# Side-chain substitutions in an antibody Fv against ZapA

The target is the cell division protein ZapA from Alphaproteobacteria.

Target sequence: MPEVDIIINNREHKIACSEGEENRVKELANLLNEEVSNIANTIGQIGDVKLMVLAAITILDKNQDILDEAVKNIDDSTKKLEKIFNIIDKQ

Starting Fv: VH: EVQLVQSGAEVKKPGSSVKVSCKASGGSSTFYKLSWVRQAPGQGLEWMGAITSLVGVVNYAQKFQGRVTITADESTSTAYMELSSLRSEDTAVYYCARAKYGTPYLAYWGQGTLVTVSS VL: NFMLTQPHSVSESPGKTVTISCTRSSGSIGDNYVQWYQQRPGSAPTTVIYEDNKRPSGVPDRFSGSIDSSSNSASLTISGLKTEDEADYYCQSHDSSQHAIIFGGGTKLTVL

The two are predicted to dock like this:
Amino acid sequence: MPEVDIIINNREHKIACSEGEENRVKELANLLNEEVSNIANTIGQIGDVKLMVLAAITILDKNQDILDEAVKNIDDSTKKLEKIFNIIDKQ
Amino acid sequence: EVQLVQSGAEVKKPGSSVKVSCKASGGSSTFYKLSWVRQAPGQGLEWMGAITSLVGVVNYAQKFQGRVTITADESTSTAYMELSSLRSEDTAVYYCARAKYGTPYLAYWGQGTLVTVSS
Amino acid sequence: NFMLTQPHSVSESPGKTVTISCTRSSGSIGDNYVQWYQQRPGSAPTTVIYEDNKRPSGVPDRFSGSIDSSSNSASLTISGLKTEDEADYYCQSHDSSQHAIIFGGGTKLTVL
């Protein structure tokens, strides 16, 4: 199994991955490190475990917000379609 | 989304202290940073400090270090800012502003609390 | 601490485009995200741009943000200017060394 070296909060980690997934793991690790670094820059170096936990919560919360916005957009489109059908039906 | 409601206007004498509250309602985020920002009449915005939820870390602007105390009561979803040794130049509107997540992006603002310091 | 310097005032006619600058005094403007806030008289600020160039839901796409590394500045651009855009505008960044939020001095936009 190939291994990739990633850097989170200036610490190196070795992660095993499937062949061909090395670049994807590095890309995801860079995104995680950006979030960890943003938190550390904002509040200070409070410990690697706490920073990673806060980063994970933030990423999950952001993903939930993206999902909630997508659901709202679908609902708004449905309401527009219902309005059009109601106009056509009443002709 | 999140609504921030602050305590009412206050009139204070020089040398006293003021404690402004900021109650949050709505929203689902458990991780946030809440800042206190003031604005003197006709002046710009001035950051005073912030508290970060879950970990309770407080960061103060250097200008206010030693005079301001920022706390939170998670059970009531309420944050507090206490400014001591008040002077006439502390007359301002005091805002609470909540970041979305732990970022410095101030997404939600309270309505403001006017604190007047008069001798 | 670094400073963020904005012009004190700018003005432009309805339908035109205005750009408000925000220049960082030390360190690189690109080191930390820049936000922009709009404040109308008697009201709390509201966000019009976050993370350099992103718009919150409900902010018209005629509001845009950009970063210019060569002048060490951020810019808020408002195209198709409307009378309702008349407000004070603040840029905001973060000082990572002091874990502090830094505001620009504010710009009064007048729509003539």

All structures and binding effects described here are computed, and none is measured.

## The heavy-chain loops

The first round tests heavy-chain F31V (numbering is sequential along each chain). Should this substitution be made, recognition of the target is predicted to deteriorate. In the starting design, Phe31 of CDR-H1 rests against target Leu54, whereas the valine variant cannot be placed on the target with confidence. Valine is also hydrophobic but much shorter, so it probably fails to reach the surface that the ring covers. The starting design remains the current lead.

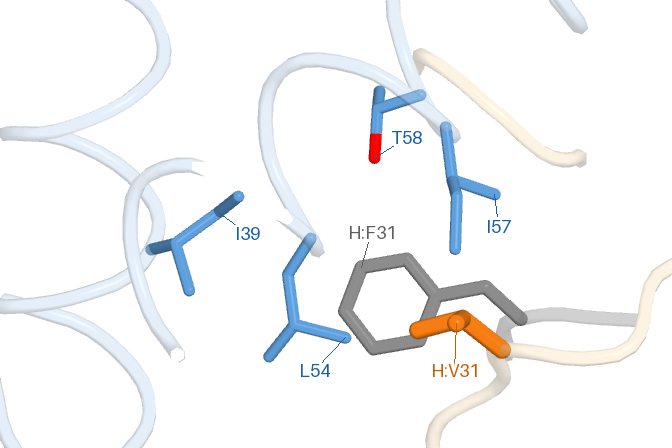
Heavy-chain F31V laid onto the earlier design's pose, with the old side chain in gray, the new one in orange and target Ile39, Leu54, Ile57 and Thr58 in blue. Each close-up shows one of several predicted models, with close polar atoms joined by dashes; the text counts only contacts that most of the models share.

The heavy-chain T30I variant's engagement with the target likely remains steady, according to the prediction. Thr30 only grazes target Ile57, and isoleucine in its place makes no consistent contact. Added hydrophobic surface seems to offer little where it finds nothing to lie against, and the substitution is not carried forward.

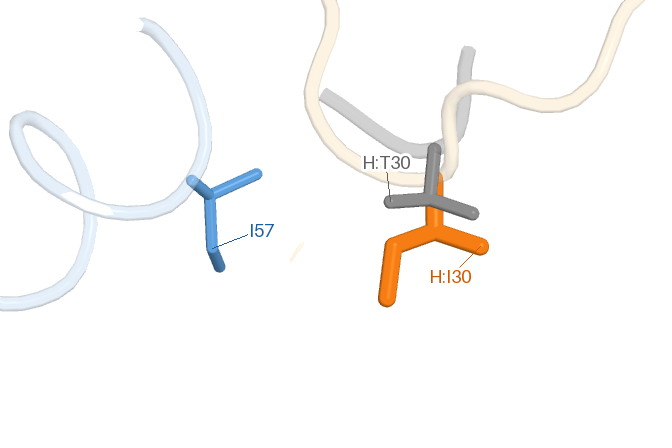
Heavy-chain T30I beside target Ile57.

For heavy-chain T52I, the computed verdict is a loss. Thr52 of CDR-H2 sits against target Ile43, and with isoleucine there the complex has no reliable arrangement. Although two isoleucines are chemically well matched, the space may be too small for the larger side chain, or the threonine hydroxyl may help to shape the loop. Threonine is retained.

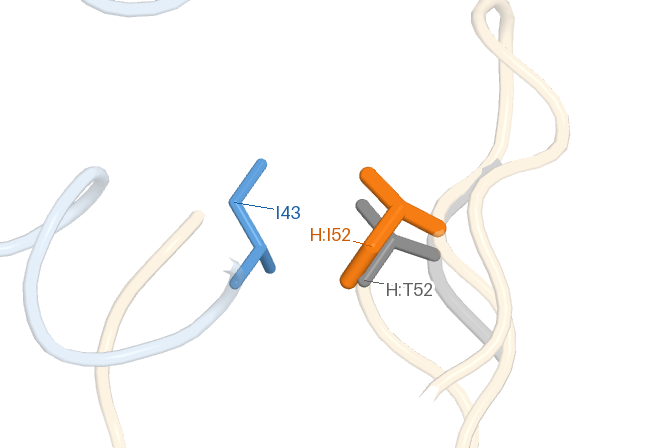
Heavy-chain T52I beside target Ile43.

Should heavy-chain K100N be introduced, recognition is expected to worsen. Lys100 of CDR-H3 forms a salt bridge with target Asp65, while the variant's position on the target is uncertain. Asparagine has neither the positive charge nor the reach of lysine, so loss of the ion pair is the simplest explanation. The current lead is unchanged.

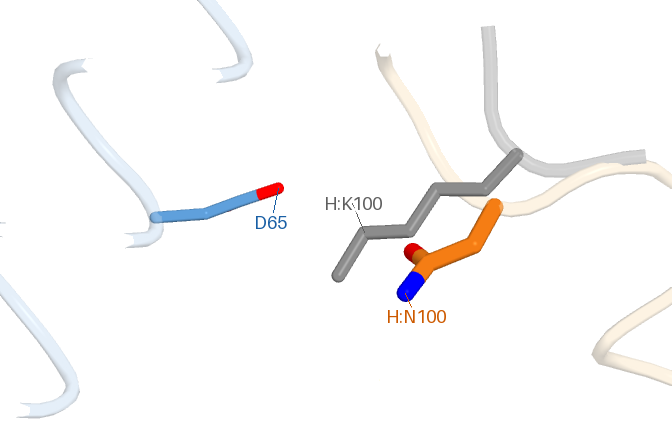
Heavy-chain K100N superimposed on the earlier design's pose, with target Asp65.

The next round tests heavy-chain T30R, and predicted engagement fades. The light touch of Thr30 on target Ile57 gives way to a model with no dependable binding geometry. Since isoleucine gives up that touch at no apparent cost, the penalty probably comes from what arginine brings: a long, charged side chain beside a hydrophobic target residue. Thr30 stays.

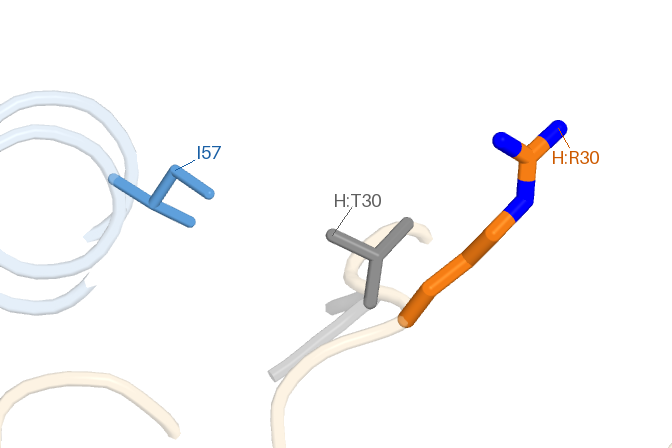
Heavy-chain T30R superimposed on the earlier design's pose, with target Ile57.

## The light-chain loops and the CDR-H3 tyrosine

Light-chain Y33N receives a neutral computed verdict. Tyr33 of CDR-L1 brushes target Asn38, and the smaller asparagine holds no steady contact with the target. The aromatic ring therefore appears to contribute little, but removing it brings no advantage, and the current lead keeps its tyrosine.

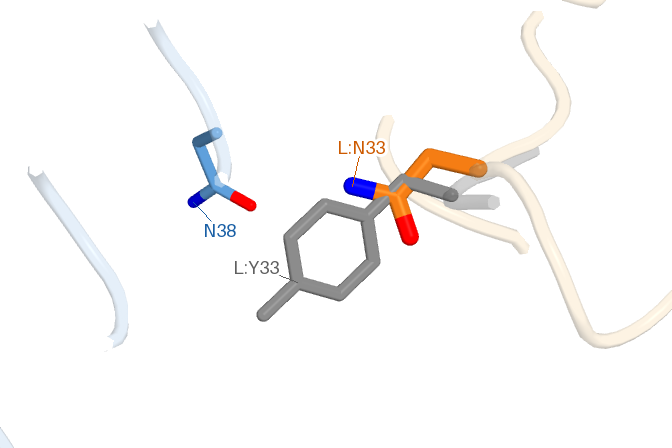
Light-chain Y33N beside target Asn38.

If light-chain S96H is made, recognition of the target is predicted to decline. Ser96 of CDR-L3 lies against target Asn41, and the histidine variant finds no well-defined position on the target. A small polar side chain can sit close to an asparagine, whereas an imidazole ring may crowd it. The substitution is set aside.

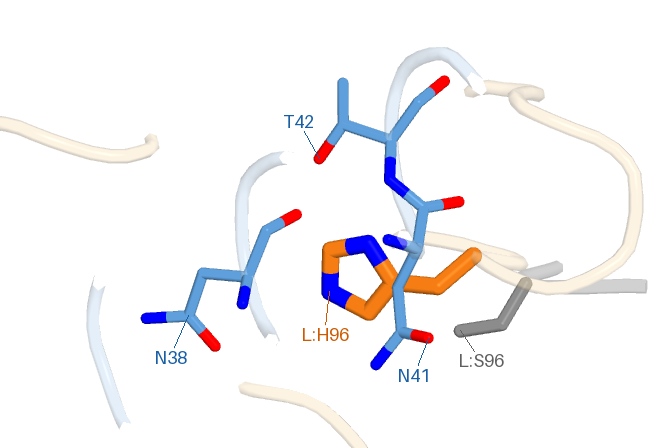
Light-chain S96H laid onto the earlier design's pose, with target Asn38, Asn41 and Thr42.

The light-chain S96T variant's modelled engagement also weakens. The contact between Ser96 and target Asn41 again gives way to an uncertain complex, although threonine keeps the hydroxyl and adds only a methyl group. Together with the histidine result, this suggests that the site has little room for anything larger than serine, which is retained.

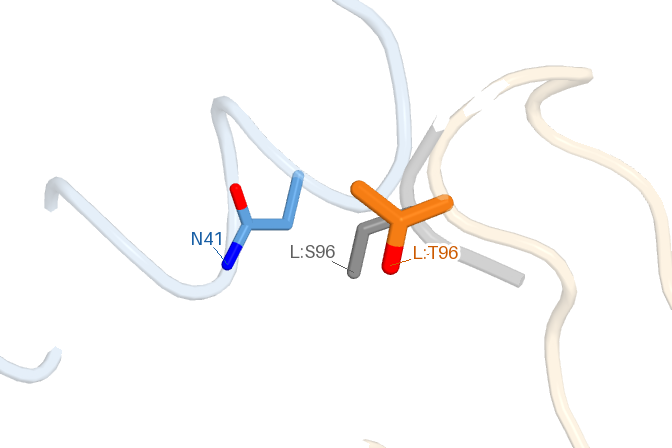
Light-chain S96T beside target Asn41.

Heavy-chain Y101W is assessed next, and the predicted verdict is a loss. Tyr101 of CDR-H3 lies along target Thr58, Asp61 and Lys62 and forms a hydrogen bond with target Asp65. No trustworthy arrangement emerges for the variant. Tryptophan preserves aromatic character, but it lacks the hydroxyl, and its broader ring system may fit poorly along this helix. The current lead stands.

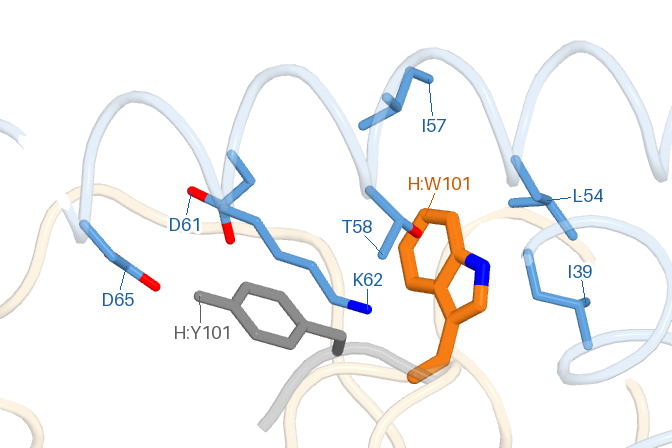
Heavy-chain Y101W among target Ile39, Leu54, Ile57, Thr58, Asp61, Lys62 and Asp65.

Should heavy-chain Y101E be made, recognition is expected to deteriorate. In place of the tyrosine's packing and hydrogen bond, the model offers no contacts that can be trusted. Glutamate removes the ring and would bring a negative charge near target Asp61 and Asp65. With both a larger aromatic and an acid disfavored, the site seems to need tyrosine's particular pairing of ring and hydroxyl, and Tyr101 is kept.

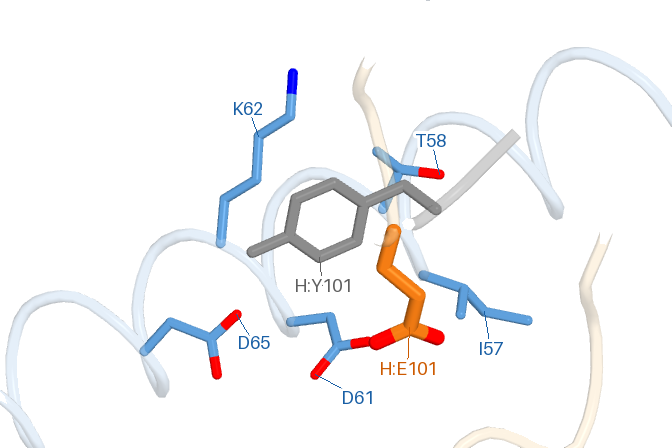
Heavy-chain Y101E laid onto the earlier design's pose, with target Ile57, Thr58, Asp61, Lys62 and Asp65.

With light-chain Y33K, engagement is predicted to fade. Tyr33 makes only a glancing contact with target Asn38, yet the lysine variant cannot be positioned reliably. That contact does not explain the result, because asparagine loses it without penalty. Lysine's charge may instead be poorly accommodated among the surrounding loops. The substitution is not adopted.

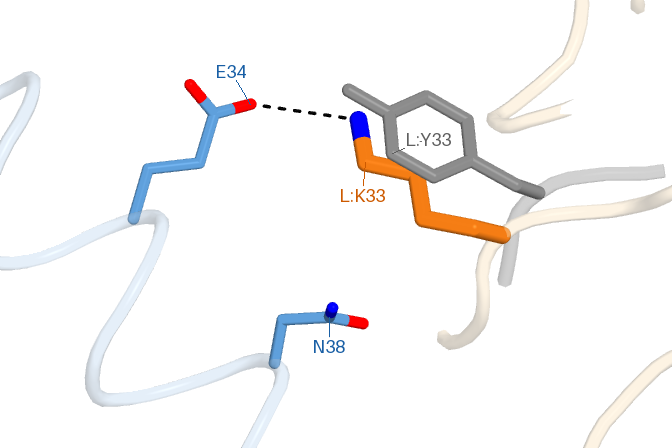
Light-chain Y33K near target Glu34 and Asn38.

## The surface around target Thr42, Ile43 and Leu54

For heavy-chain L54V, the computed verdict is a loss. Heavy-chain Leu54, in CDR-H2, meets the target leucine that happens to share its number, and the valine variant has no clear binding geometry. Valine is shorter and branches closer to the backbone, so it may fall short of target Leu54. As at heavy-chain position 31, hydrophobicity without reach seems insufficient, and leucine stays.

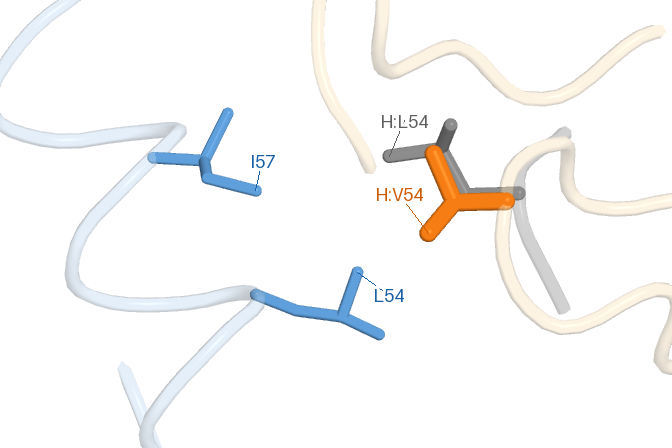
Heavy-chain L54V beside target Leu54 and Ile57.

Should heavy-chain K33L be made, recognition of the target is predicted to improve. Lys33 of CDR-H1 presses against target Thr42, whereas leucine only skims target Thr42 and Ile43, so closer packing does not account for the gain. A plausible reason is that lysine, with no salt bridge to the target, pays a price for shedding water against this uncharged surface, a price that leucine avoids. The K33L variant becomes the current lead.

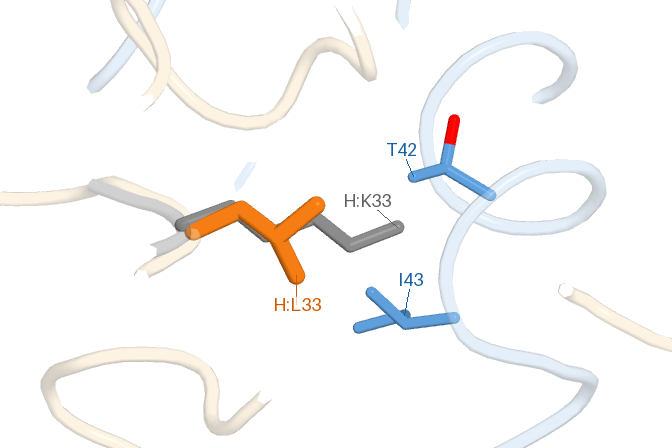
Heavy-chain K33L beside target Thr42 and Ile43.

The light-chain H94L variant's modelled engagement intensifies relative to the current lead. His94 of CDR-L3 touches target Thr42, and leucine keeps that contact while extending it to target Asn41. An aliphatic side chain may fit the threonine methyl group and the adjacent helix surface better than a polar imidazole does. The substitution joins heavy-chain K33L in the current lead.

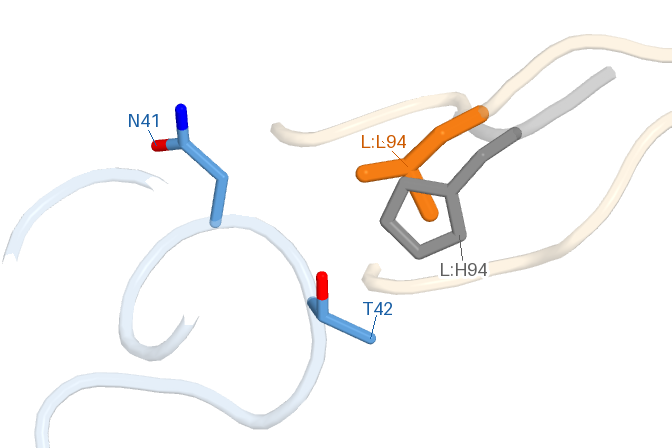
Light-chain H94L beside target Asn41 and Thr42.

Light-chain H99N is assessed in the following round, and the predicted verdict is a loss. His99 of CDR-L3 forms a hydrogen bond with the backbone of target Asn41 and lies across target Thr42, Ile43 and Gly44. Asparagine preserves the bond and the contacts with Thr42 and Ile43, but no longer reaches Gly44. A hydrogen bond from heavy-chain Asn59 to the backbone of target Ile43 also disappears. The ring thus appears both to cover the end of the target helix and to support a neighboring interaction, and His99 is retained.

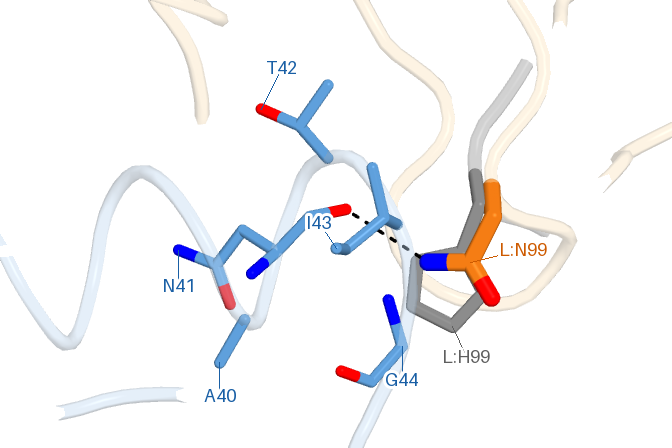
Light-chain H99N with target Ala40, Asn41, Thr42, Ile43 and Gly44.

If heavy-chain G102I is introduced, recognition is expected to improve. Gly102 of CDR-H3 scarcely reaches target Thr42, whereas isoleucine settles against target Ile39, Thr42 and Ile43. The new side chain probably fills a largely hydrophobic space that glycine leaves empty.

Contacts also shift elsewhere. Heavy-chain Thr30 and Phe31 gain packing against target Ile57, and the salt bridge between heavy-chain Lys100 and target Asp65, present at the start but absent from the preceding lead's model, returns. Meanwhile heavy-chain Phe31, Thr52 and Leu54 lose their contacts with target Ile39, Ile43 and Leu54, respectively. The benefit may therefore reflect a resettling of the Fv as well as local packing. G102I is carried into the current lead.

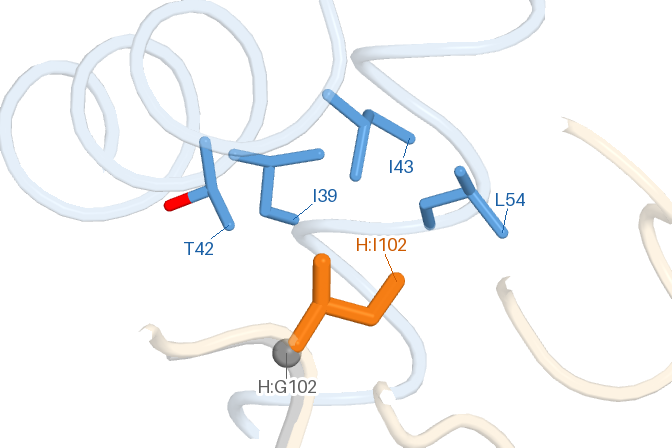
Heavy-chain G102I with target Ile39, Thr42, Ile43 and Leu54.

The heavy-chain V55I variant's engagement is predicted to remain steady. In the current lead, Val55 of CDR-H2 rests on target Leu54, and isoleucine does the same. The extra carbon seems to be tolerated without finding a new partner, so valine is kept.

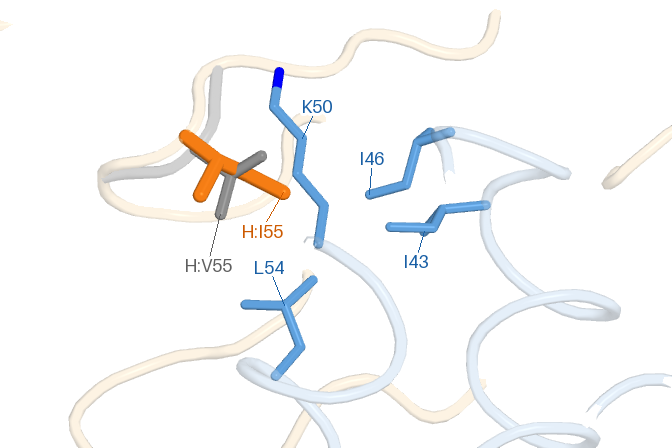
Heavy-chain V55I with target Ile43, Ile46, Lys50 and Leu54.

## The interface as a whole

The best design overall carries heavy-chain K33L and G102I together with light-chain H94L. It ranks far above the starting design in the predictions, and its interface is modelled with moderate confidence.

Final Fv: VH: EVQLVQSGAEVKKPGSSVKVSCKASGGSSTFYLLSWVRQAPGQGLEWMGAITSLVGVVNYAQKFQGRVTITADESTSTAYMELSSLRSEDTAVYYCARAKYITPYLAYWGQGTLVTVSS VL: NFMLTQPHSVSESPGKTVTISCTRSSGSIGDNYVQWYQQRPGSAPTTVIYEDNKRPSGVPDRFSGSIDSSSNSASLTISGLKTEDEADYYCQSLDSSQHAIIFGGGTKLTVL

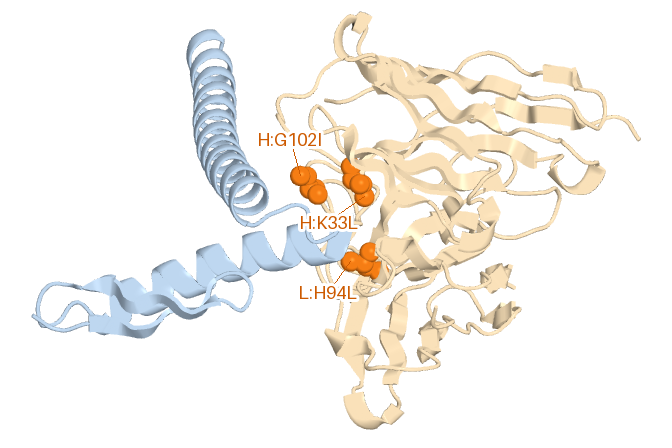
The final complex, with the target in pale blue, the Fv in pale orange and the side chains that differ from the start as orange spheres.

Around target Ile39, Asn41, Thr42 and Ile43, the predictions favor aliphatic side chains: isoleucine at heavy-chain position 102, and leucine at heavy-chain position 33 and light-chain position 94. Polar residues suit this region where they have a partner, as light-chain His99 and heavy-chain Asn59 do in the target backbone, and light-chain position 96 is best left as a small serine.

Along the other contacted helix, the predictions favor hydrophobic cover for target Leu54 and Ile57, supplied by the ring of heavy-chain Phe31 with help from heavy-chain Thr30 and Val55. Nearby, heavy-chain Val57 meets the target loop residue Ile46. Further along the helix, target Asp65 is best served by the positive charge of heavy-chain Lys100 and a hydrogen bond from heavy-chain Tyr101, which also lies against target Thr58 and Lys62.

The predictions disfavor shortening heavy-chain Phe31 or Leu54, enlarging heavy-chain Thr52 or light-chain Ser96, and replacing heavy-chain Lys100, heavy-chain Tyr101 or light-chain His99. They also count against long, positively charged side chains at heavy-chain positions 30 and 33 and light-chain position 33. Overall, they favor a binder that fits nonpolar side chains to the target's uncharged surface and places charge where it can form a salt bridge.